Designing a minibinder against 30S ribosomal protein S14

The target is 30S ribosomal protein S14 from Bifidobacterium callimiconis, and the sequence used may represent a single domain.

Target sequence: MTWEKSNEEYQNTVSTFPFTLRNGDSFPNNMSDDGGKSTLYAEGWGQDQAYFYWECSTERYILDNHQTDSAGTQEALNDLRKMTETNWYKTYIEDPDNNFVNDVITPAGLGDVSMLQEFYQSDCIWYRKINNIN

Starting binder, 66 residues: SAENLSPEDIKKLKEKAKEQYKDEIEEAKENGIRELTLYVEGDDGEIYEVEAQIFGNYHLQVKIKV

Backbone model:
């Protein structure tokens, strides 16, 4: 796909997105990379940008609030679990054993957010840049 | 340079990259490295610069420099 077609995939995914953002966040109007004519994108790149942006919003909420908002944290963790059941996750994510649930979600529900913190640090650089977070 | 790659061609390059660089991808996941530049021969015999993005430990997506 060209950047323009990948960005259309992103925008379509956002317009039908099944979960709510947190922290007062909003989706960017466009995906992160202007690509130009010298770059071609795999099918699903735009879907990835939408889902990972939402995941980062949700991980940030959990990391910031898990000690003070047990109900909101549980709701956020439940949405992350539902993310693993989407057609997007089944199509593009290679996680047949539900390791994201077992290694990240379940421990976070018990107060161990160490893996969730690690994913947020490594995967959410664009999310943090857009939202002016260090 | 600029080649006309179909979505199917890009998918093949992605699968070749995953197979050829399996150990490097797993090492990158373990070390928190989220971007790799990989070089993959297409069915046309040309070498493509494949930029791989890794999300968490469970996802790799690609874009191709043409």
């Amino acid at each position: 796909m060209t950047w323009e077609k990948s960005n259309e995939e992103y925008q379509n995914t956002v317009s039908t997105f099944p979960f709510t953002l947190r922290n007062g966040d909003s989706f960017p109007n466009n995906m992160s990379d202007d690509g130009g004519k010298s770059t071609l994108y795999a099918e699903g790149w735009g879907q990835d940008q939408a889902y990972f942006y939402w995941e980062c919003s949700t991980e940030r909420y959990i990391l910031d609030n898990h000690q003070t908002d047990s109900a909101g944290t549980q709701e956020a963790l439940n949405d992350l679990r539902k993310m693993t059941e989407t057609n997007w996750y089944k199509t593009y994510i290679e996680d047949p054993d539900n390791n994201f649930v077992n290694d990240v979600i379940t421990p976070a529900g018990l107060g161990d957010v160490s893996m969730l913190q690690e994913f947020y640090q490594s995967d959410c650089i664009w999310y943090r840049k857009i939202n002016n977070i260090n | 340079s600029a080649e006309n790659l179909s979505p199917e061609d890009i998918k093949k390059l992605k699968e070749k990259a995953k197979e050829q660089y399996k150990d490097e991808i797993e090492e990158a996941k373990e070390n928190g490295i989220r971007e790799l530049t990989l070089y993959v021969e297409g069915d046309d015999g040309e070498i493509y610069e494949v930029e791989a993005q890794i999300f968490g430990n469970y996802h790799l997506q690609v874009k191709i420099k043409v």

The site on the target combines an exposed strand (Thr39 to Tyr41), a loop around Glu94, and helices bearing aromatic residues (Trp45, Phe52, Phe100, Phe119) beside acidic ones (Asp48, Asp123). The binder's third strand runs across this surface, making backbone hydrogen bonds from Val62, Ile64 and Val66 to target Ala42, Leu40 and Ser38, and from Tyr58 to target Glu94.

All structures and binding effects described here come from computation, not experiment. Each candidate carries one or more binder mutations and is compared with the parent, the best design up to that point.

1. I64Q greatly reduces predicted binding. Gln64 keeps the backbone hydrogen bond to target Leu40, but the pose shifts: binder Ile10 leaves Leu40, and binder Arg34 trades its bonds to target Ser122 and Asp123 for a salt bridge with Glu118. A branched, hydrophobic side chain probably steadies this strand better than flexible, polar glutamine. The parent is kept.

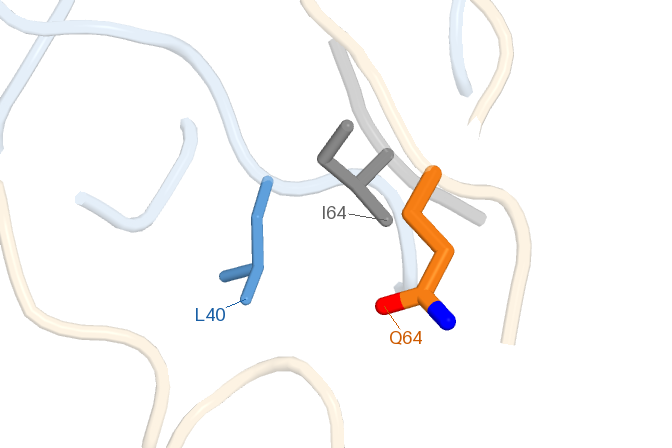
I64Q beside target Leu40, with the old side chain in gray, the new one in orange and the target in blue. These views use one predicted model apiece and draw its polar contacts as dashes; the text goes by what most predictions agree on, which may be fewer bonds.

2. K63P is expected to reduce affinity sharply. In the parent, Lys63 lies against target Thr39, Tyr41 and Trp45, whereas the candidate has no reliable docked position. Proline lacks both lysine's reach and a backbone NH, so it probably removes that packing and distorts the pairing strand. The mutation is discarded.

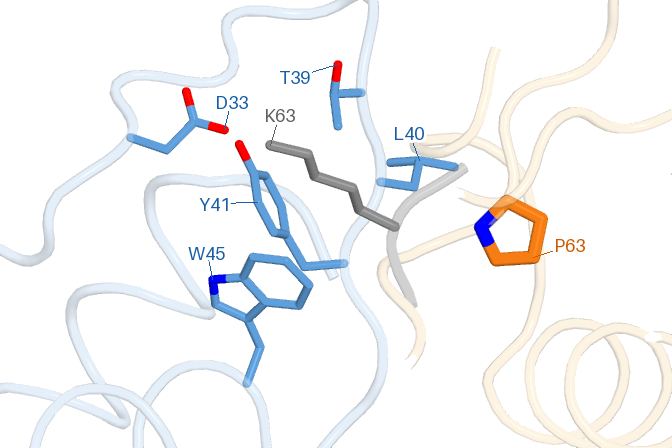
K63P overlaid on the parent's pose, with target Thr39, Tyr41 and Trp45.

3. With G56K and I64S together, predicted binding is greatly reduced. The parent's Gly56 and Ile64 make backbone hydrogen bonds to target Asp123 and Leu40, respectively, but this candidate cannot be placed with confidence. The loop may need glycine's flexibility, or serine may support the strand poorly; the effects cannot be separated. Neither mutation is kept.

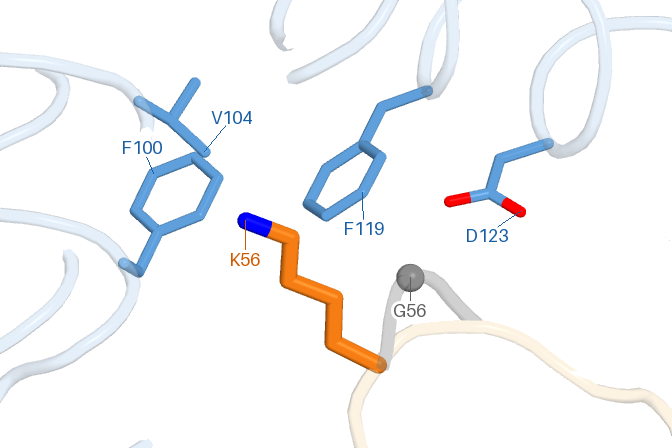
G56K overlaid on the parent's pose, near target Phe100, Val104, Phe119 and Asp123.

4. R34T and N57F leave predicted binding essentially unchanged. Asn57 touches only target Phe119, while Phe57 also reaches Phe52, Glu55, Tyr89, Ile93 and Phe100, a largely hydrophobic patch suited to an aromatic ring. Thr34, however, gives up arginine's hydrogen bond to target Ser122 and salt bridge with Asp123. A gain and a loss may be cancelling, and the parent stays.

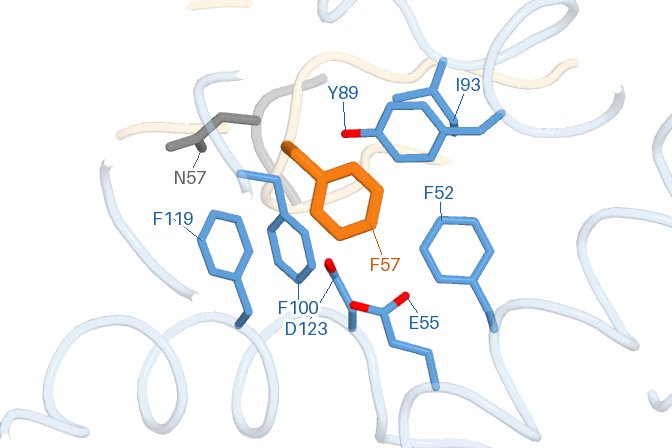
N57F among target Phe52, Tyr89, Ile93, Phe100 and Phe119.

5. Combining Q53K, H59D and Q61M brings a large reduction in expected affinity. Lys53 and Met61 still rest on target Trp45, but the hydrogen bonds from binder His59 and Gln61 to target Asp48 disappear. Asp59 also loses histidine's packing against target Phe52, Tyr92 and Ile93 and sits near the like-charged Glu94. Lost bonds and repulsion plausibly both contribute, and the candidate is set aside.

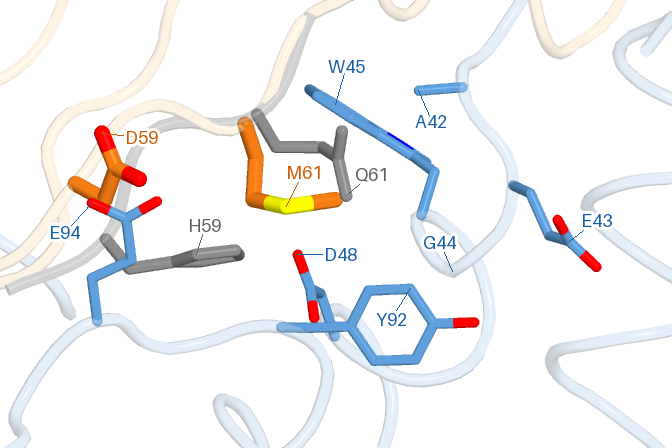
Q61M and H59D with target Trp45, Asp48, Tyr92 and Glu94.

6. H59K alone reduces predicted binding. Lys59 touches the same target residues as histidine, keeps the hydrogen bond to the Tyr92 backbone and forms a salt bridge with Asp48, so the local contacts do not explain the result. Elsewhere, binder Ile10 and Asn57 lose contact with target Leu40 and Phe119, perhaps because a compact ring seats the binder better. His59 is retained.

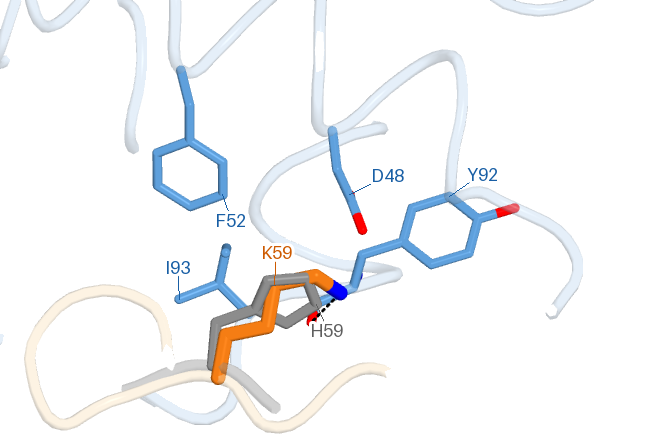
H59K with target Asp48, Phe52, Tyr92 and Ile93.

7. P7D with I64V is expected to enhance affinity. Pro7, in the binder's helix, has no stable target contact, whereas Asp7 hydrogen-bonds to the backbone of target Met1. Val64 preserves the backbone bond to target Leu40 and, unlike the glutamine and serine tried earlier, remains branched and hydrophobic. Either mutation could be responsible, and both pass into the new parent.

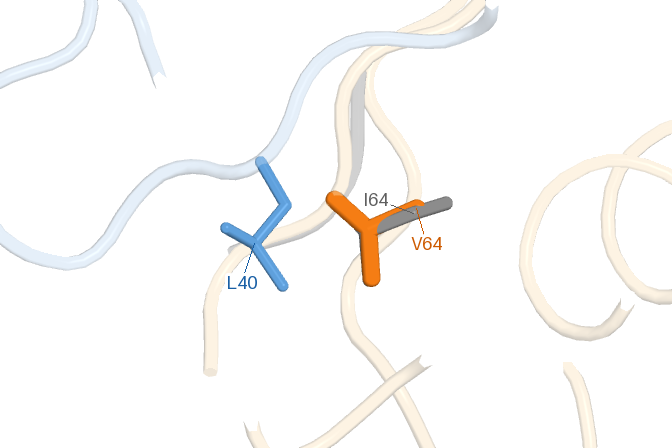
I64V beside target Leu40.

8. Predicted binding is reduced by I54Q, F55Q and Q61E. Position 54 only grazes target Asp123 before and after, while Gln55 keeps the contact with target Phe52 and adds one with Asp123. The likeliest cost is Glu61, which still lies on target Trp45 but replaces a hydrogen bond to Asp48 with a repulsive charge. The parent stands.

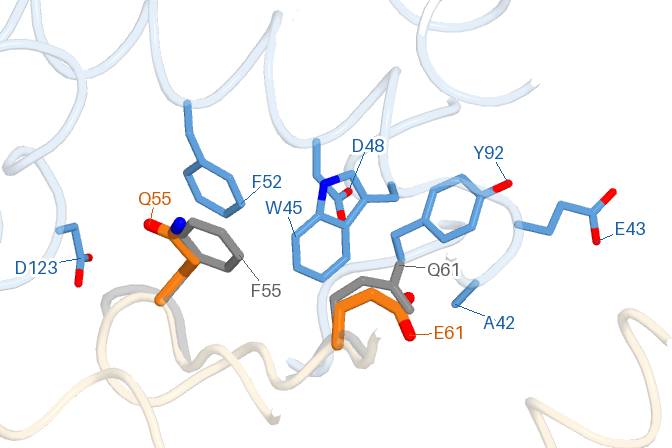
Q61E and F55Q with target Trp45, Asp48, Phe52 and Asp123.

9. The candidate carrying E3S, L5D and N57S has reduced predicted affinity. Binder positions 3 and 5 lose their faint contacts with target Leu40, the shorter Ser57 hardly reaches target Phe119, and binder Ile10 leaves target Tyr41. Several small losses of packing may add up, and the mutations are dropped.

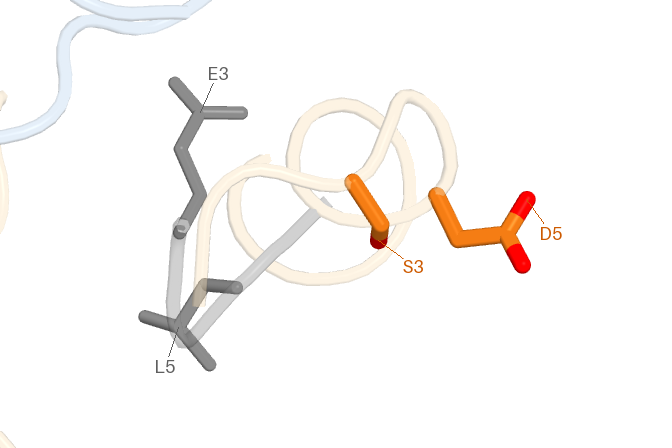
E3S and L5D with the old binder overlaid on the new pose, where no target residue is near enough to draw.

10. L5E, K18E and K65L together reduce predicted binding. Leu65 settles against target Ser38, which lysine only brushes, but Glu5 no longer touches target Leu40. Reversing the charge at binder position 18 also removes the salt bridge with target Glu94, a plausible cost on this acidic surface. The parent is unchanged.

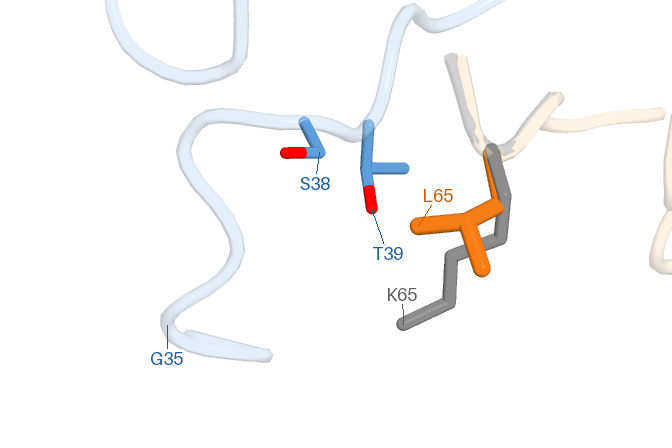
K65L near target Gly35, Ser38 and Thr39.

11. With E30K, E51T and F55K, predicted binding is improved. Lys55 preserves phenylalanine's packing on target Phe52 and also lies against Asp123, hydrogen-bonding to its backbone. Binder Gln53 and Gln61 gain hydrogen bonds to target Gln49 and the Glu43 backbone, although those from binder Arg34 to target Ser122 and from His59 to target Tyr92 are lost. Positions 30 and 51 make no lasting target contact, but all three mutations make the binder more positive, which may suit the acidic target. None is tested alone, and all are carried forward.

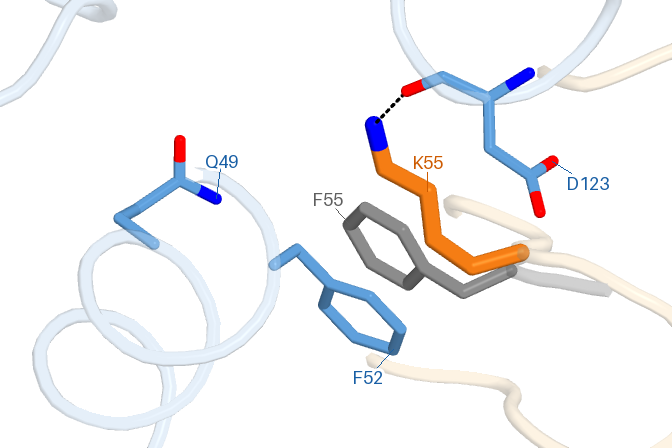
F55K with target Gln49, Phe52 and Asp123.

12. A2W, R34Y and Q61L are expected to reduce affinity. Trp2 finds no steady partner. Tyr34 lies against target Gln121, Ser122 and Ile125 but forfeits the Asp123 salt bridge, while Leu61 touches target Trp45 and Asp48 without glutamine's hydrogen bonds to Asp48 and Glu43. The new packing apparently fails to repay the lost polar contacts, so the parent remains.

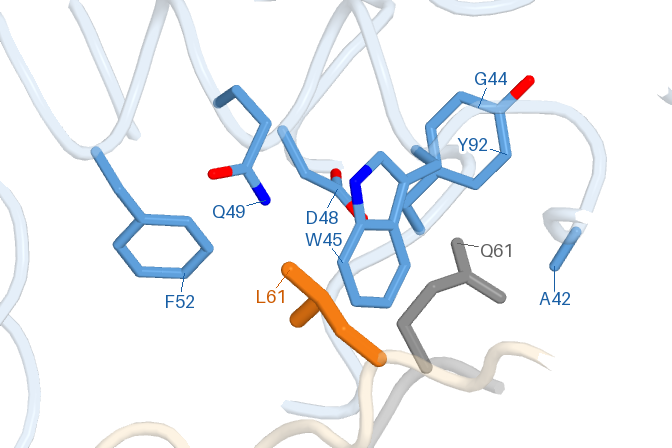
Q61L with target Ala42, Trp45, Asp48 and Gln49.

13. Predicted binding is reduced by H59R. Arg59 forms a salt bridge with target Asp48 and still touches Phe52 and Ile93, but binder Asn57 again loses target Phe119. Taken with H59K, this suggests that histidine's size and shape matter more here than a positive charge. The mutation is not adopted.

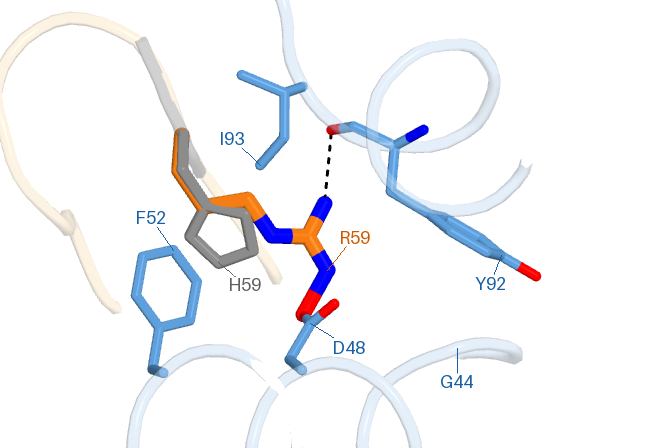
H59R with target Asp48, Phe52 and Ile93.

14. Y58R, H59D and K63L reduce expected affinity. Arg58 keeps the backbone bond to target Glu94 and gains salt bridges with Glu55 and Asp123, but leaves Asp95 and Asn99. Leu63 retains lysine's packing while losing the salt bridge that the current parent makes with target Asp33. Asp59 places a negative charge beside target Asp48, a likely penalty, though it is not isolated. The parent is kept.

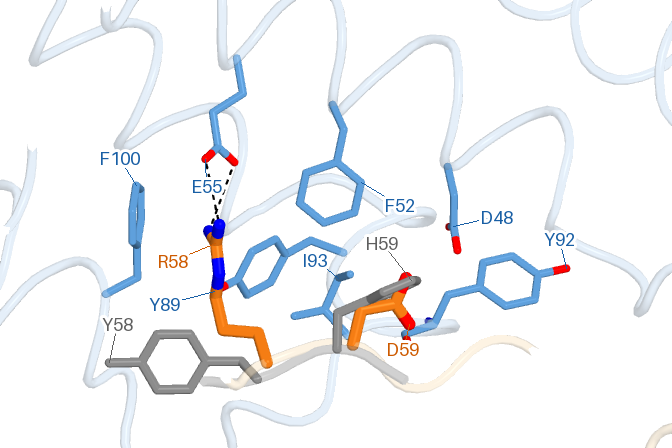
Y58R and H59D with target Asp48, Phe52, Glu55, Ile93 and Phe100.

15. After L5M, predicted binding is about the same. Leucine and methionine both rest on target Leu40, so either flexible hydrophobic contact seems adequate at this edge of the site. Leu5 stays.

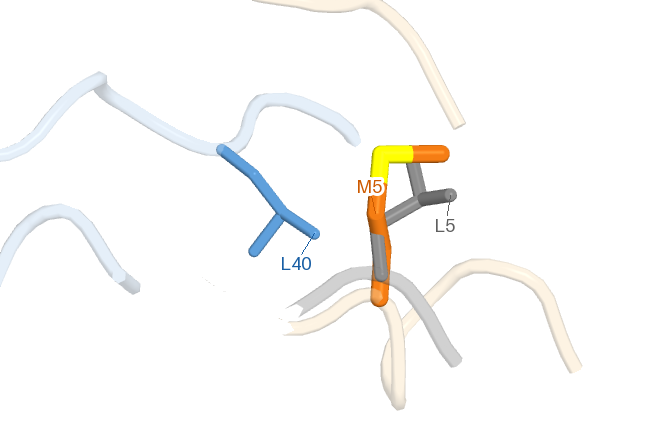
L5M beside target Leu40.

16. G32L improves predicted binding. Gly32 has no steady contact with the target, whereas Leu32 extends from its loop to pack against target Ser122. This added surface probably explains the gain, which comes even though binder Tyr58 loses target Phe119 and binder Gln61 loses its bond to target Glu43. The candidate becomes the parent.

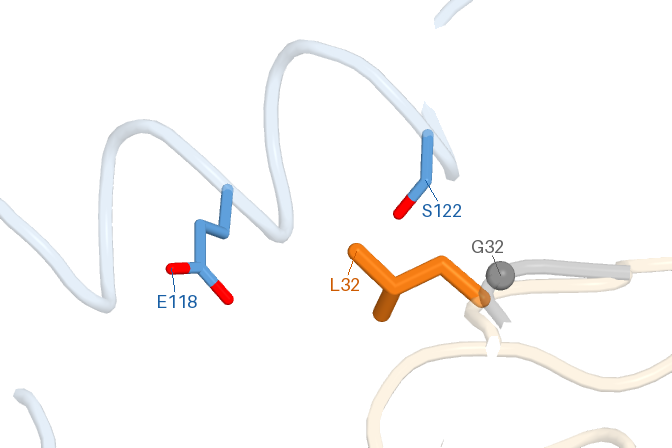
G32L with target Glu118 and Ser122.

17. L32Y makes no appreciable difference to expected affinity. Tyr32 keeps the contact with target Ser122 and spreads onto Glu118 and Phe119. Leucine seems already to supply the useful packing, and it is retained.

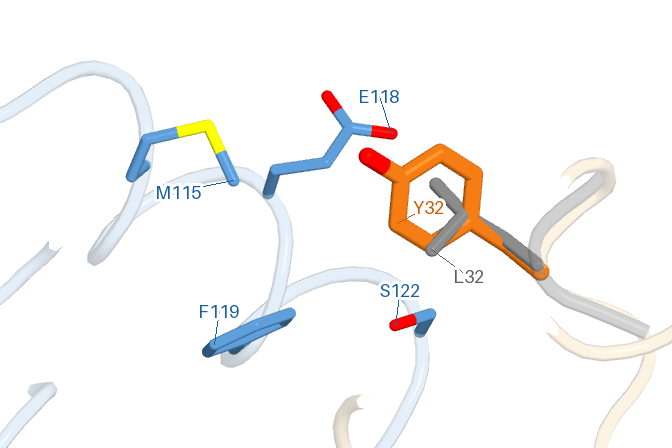
L32Y with target Met115, Glu118, Phe119 and Ser122.

The best design overall is candidate 16, which carries P7D, E30K, G32L, E51T, F55K and I64V. Its predicted binding is greatly improved over the starting design, and its interface is modelled with confidence.

Final binder: SAENLSDEDIKKLKEKAKEQYKDEIEEAKKNLIRELTLYVEGDDGEIYEVTAQIKGNYHLQVKVKV

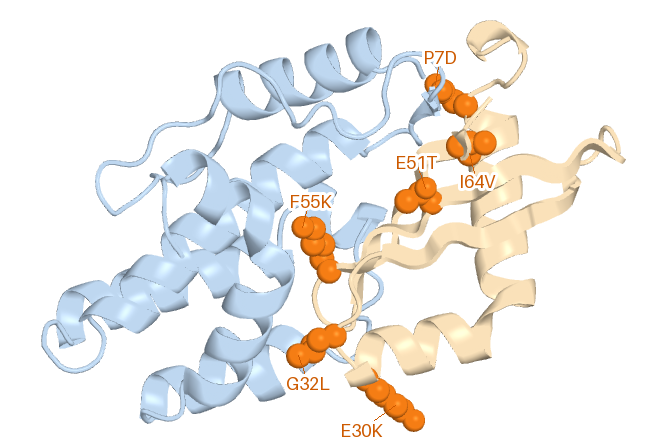
The final complex, with the target in pale blue, the binder in pale orange and side chains that differ from the start as orange spheres.

Against this target, the predictions favor an intact binder strand pairing with target Ser38, Leu40 and Ala42, with valine or isoleucine at position 64 and a long side chain such as Lys63 across target Tyr41 and Trp45. At the center they favor binder His59 and Gln61, which combine packing with hydrogen bonds to target Asp48, and Tyr58 against the target's Glu94 loop. Hydrophobic residues at binder positions 5 and 10 cover target Leu40, while leucine or tyrosine at 32 covers target Ser122. Binder Lys18, Arg34 and Lys55 complement target Glu94 and Asp123, although these residues, like Asp7 and Gly56, are supported only by candidates with several mutations.

The predictions disfavor proline in the pairing strand, a polar side chain at position 64, and acidic residues at 59 or 61 near target Asp48. They also caution against adding contacts for their own sake: lysine or arginine at 59 gains a salt bridge yet reduces predicted binding, and a larger side chain than leucine at 32 touches more of the target with no expected benefit.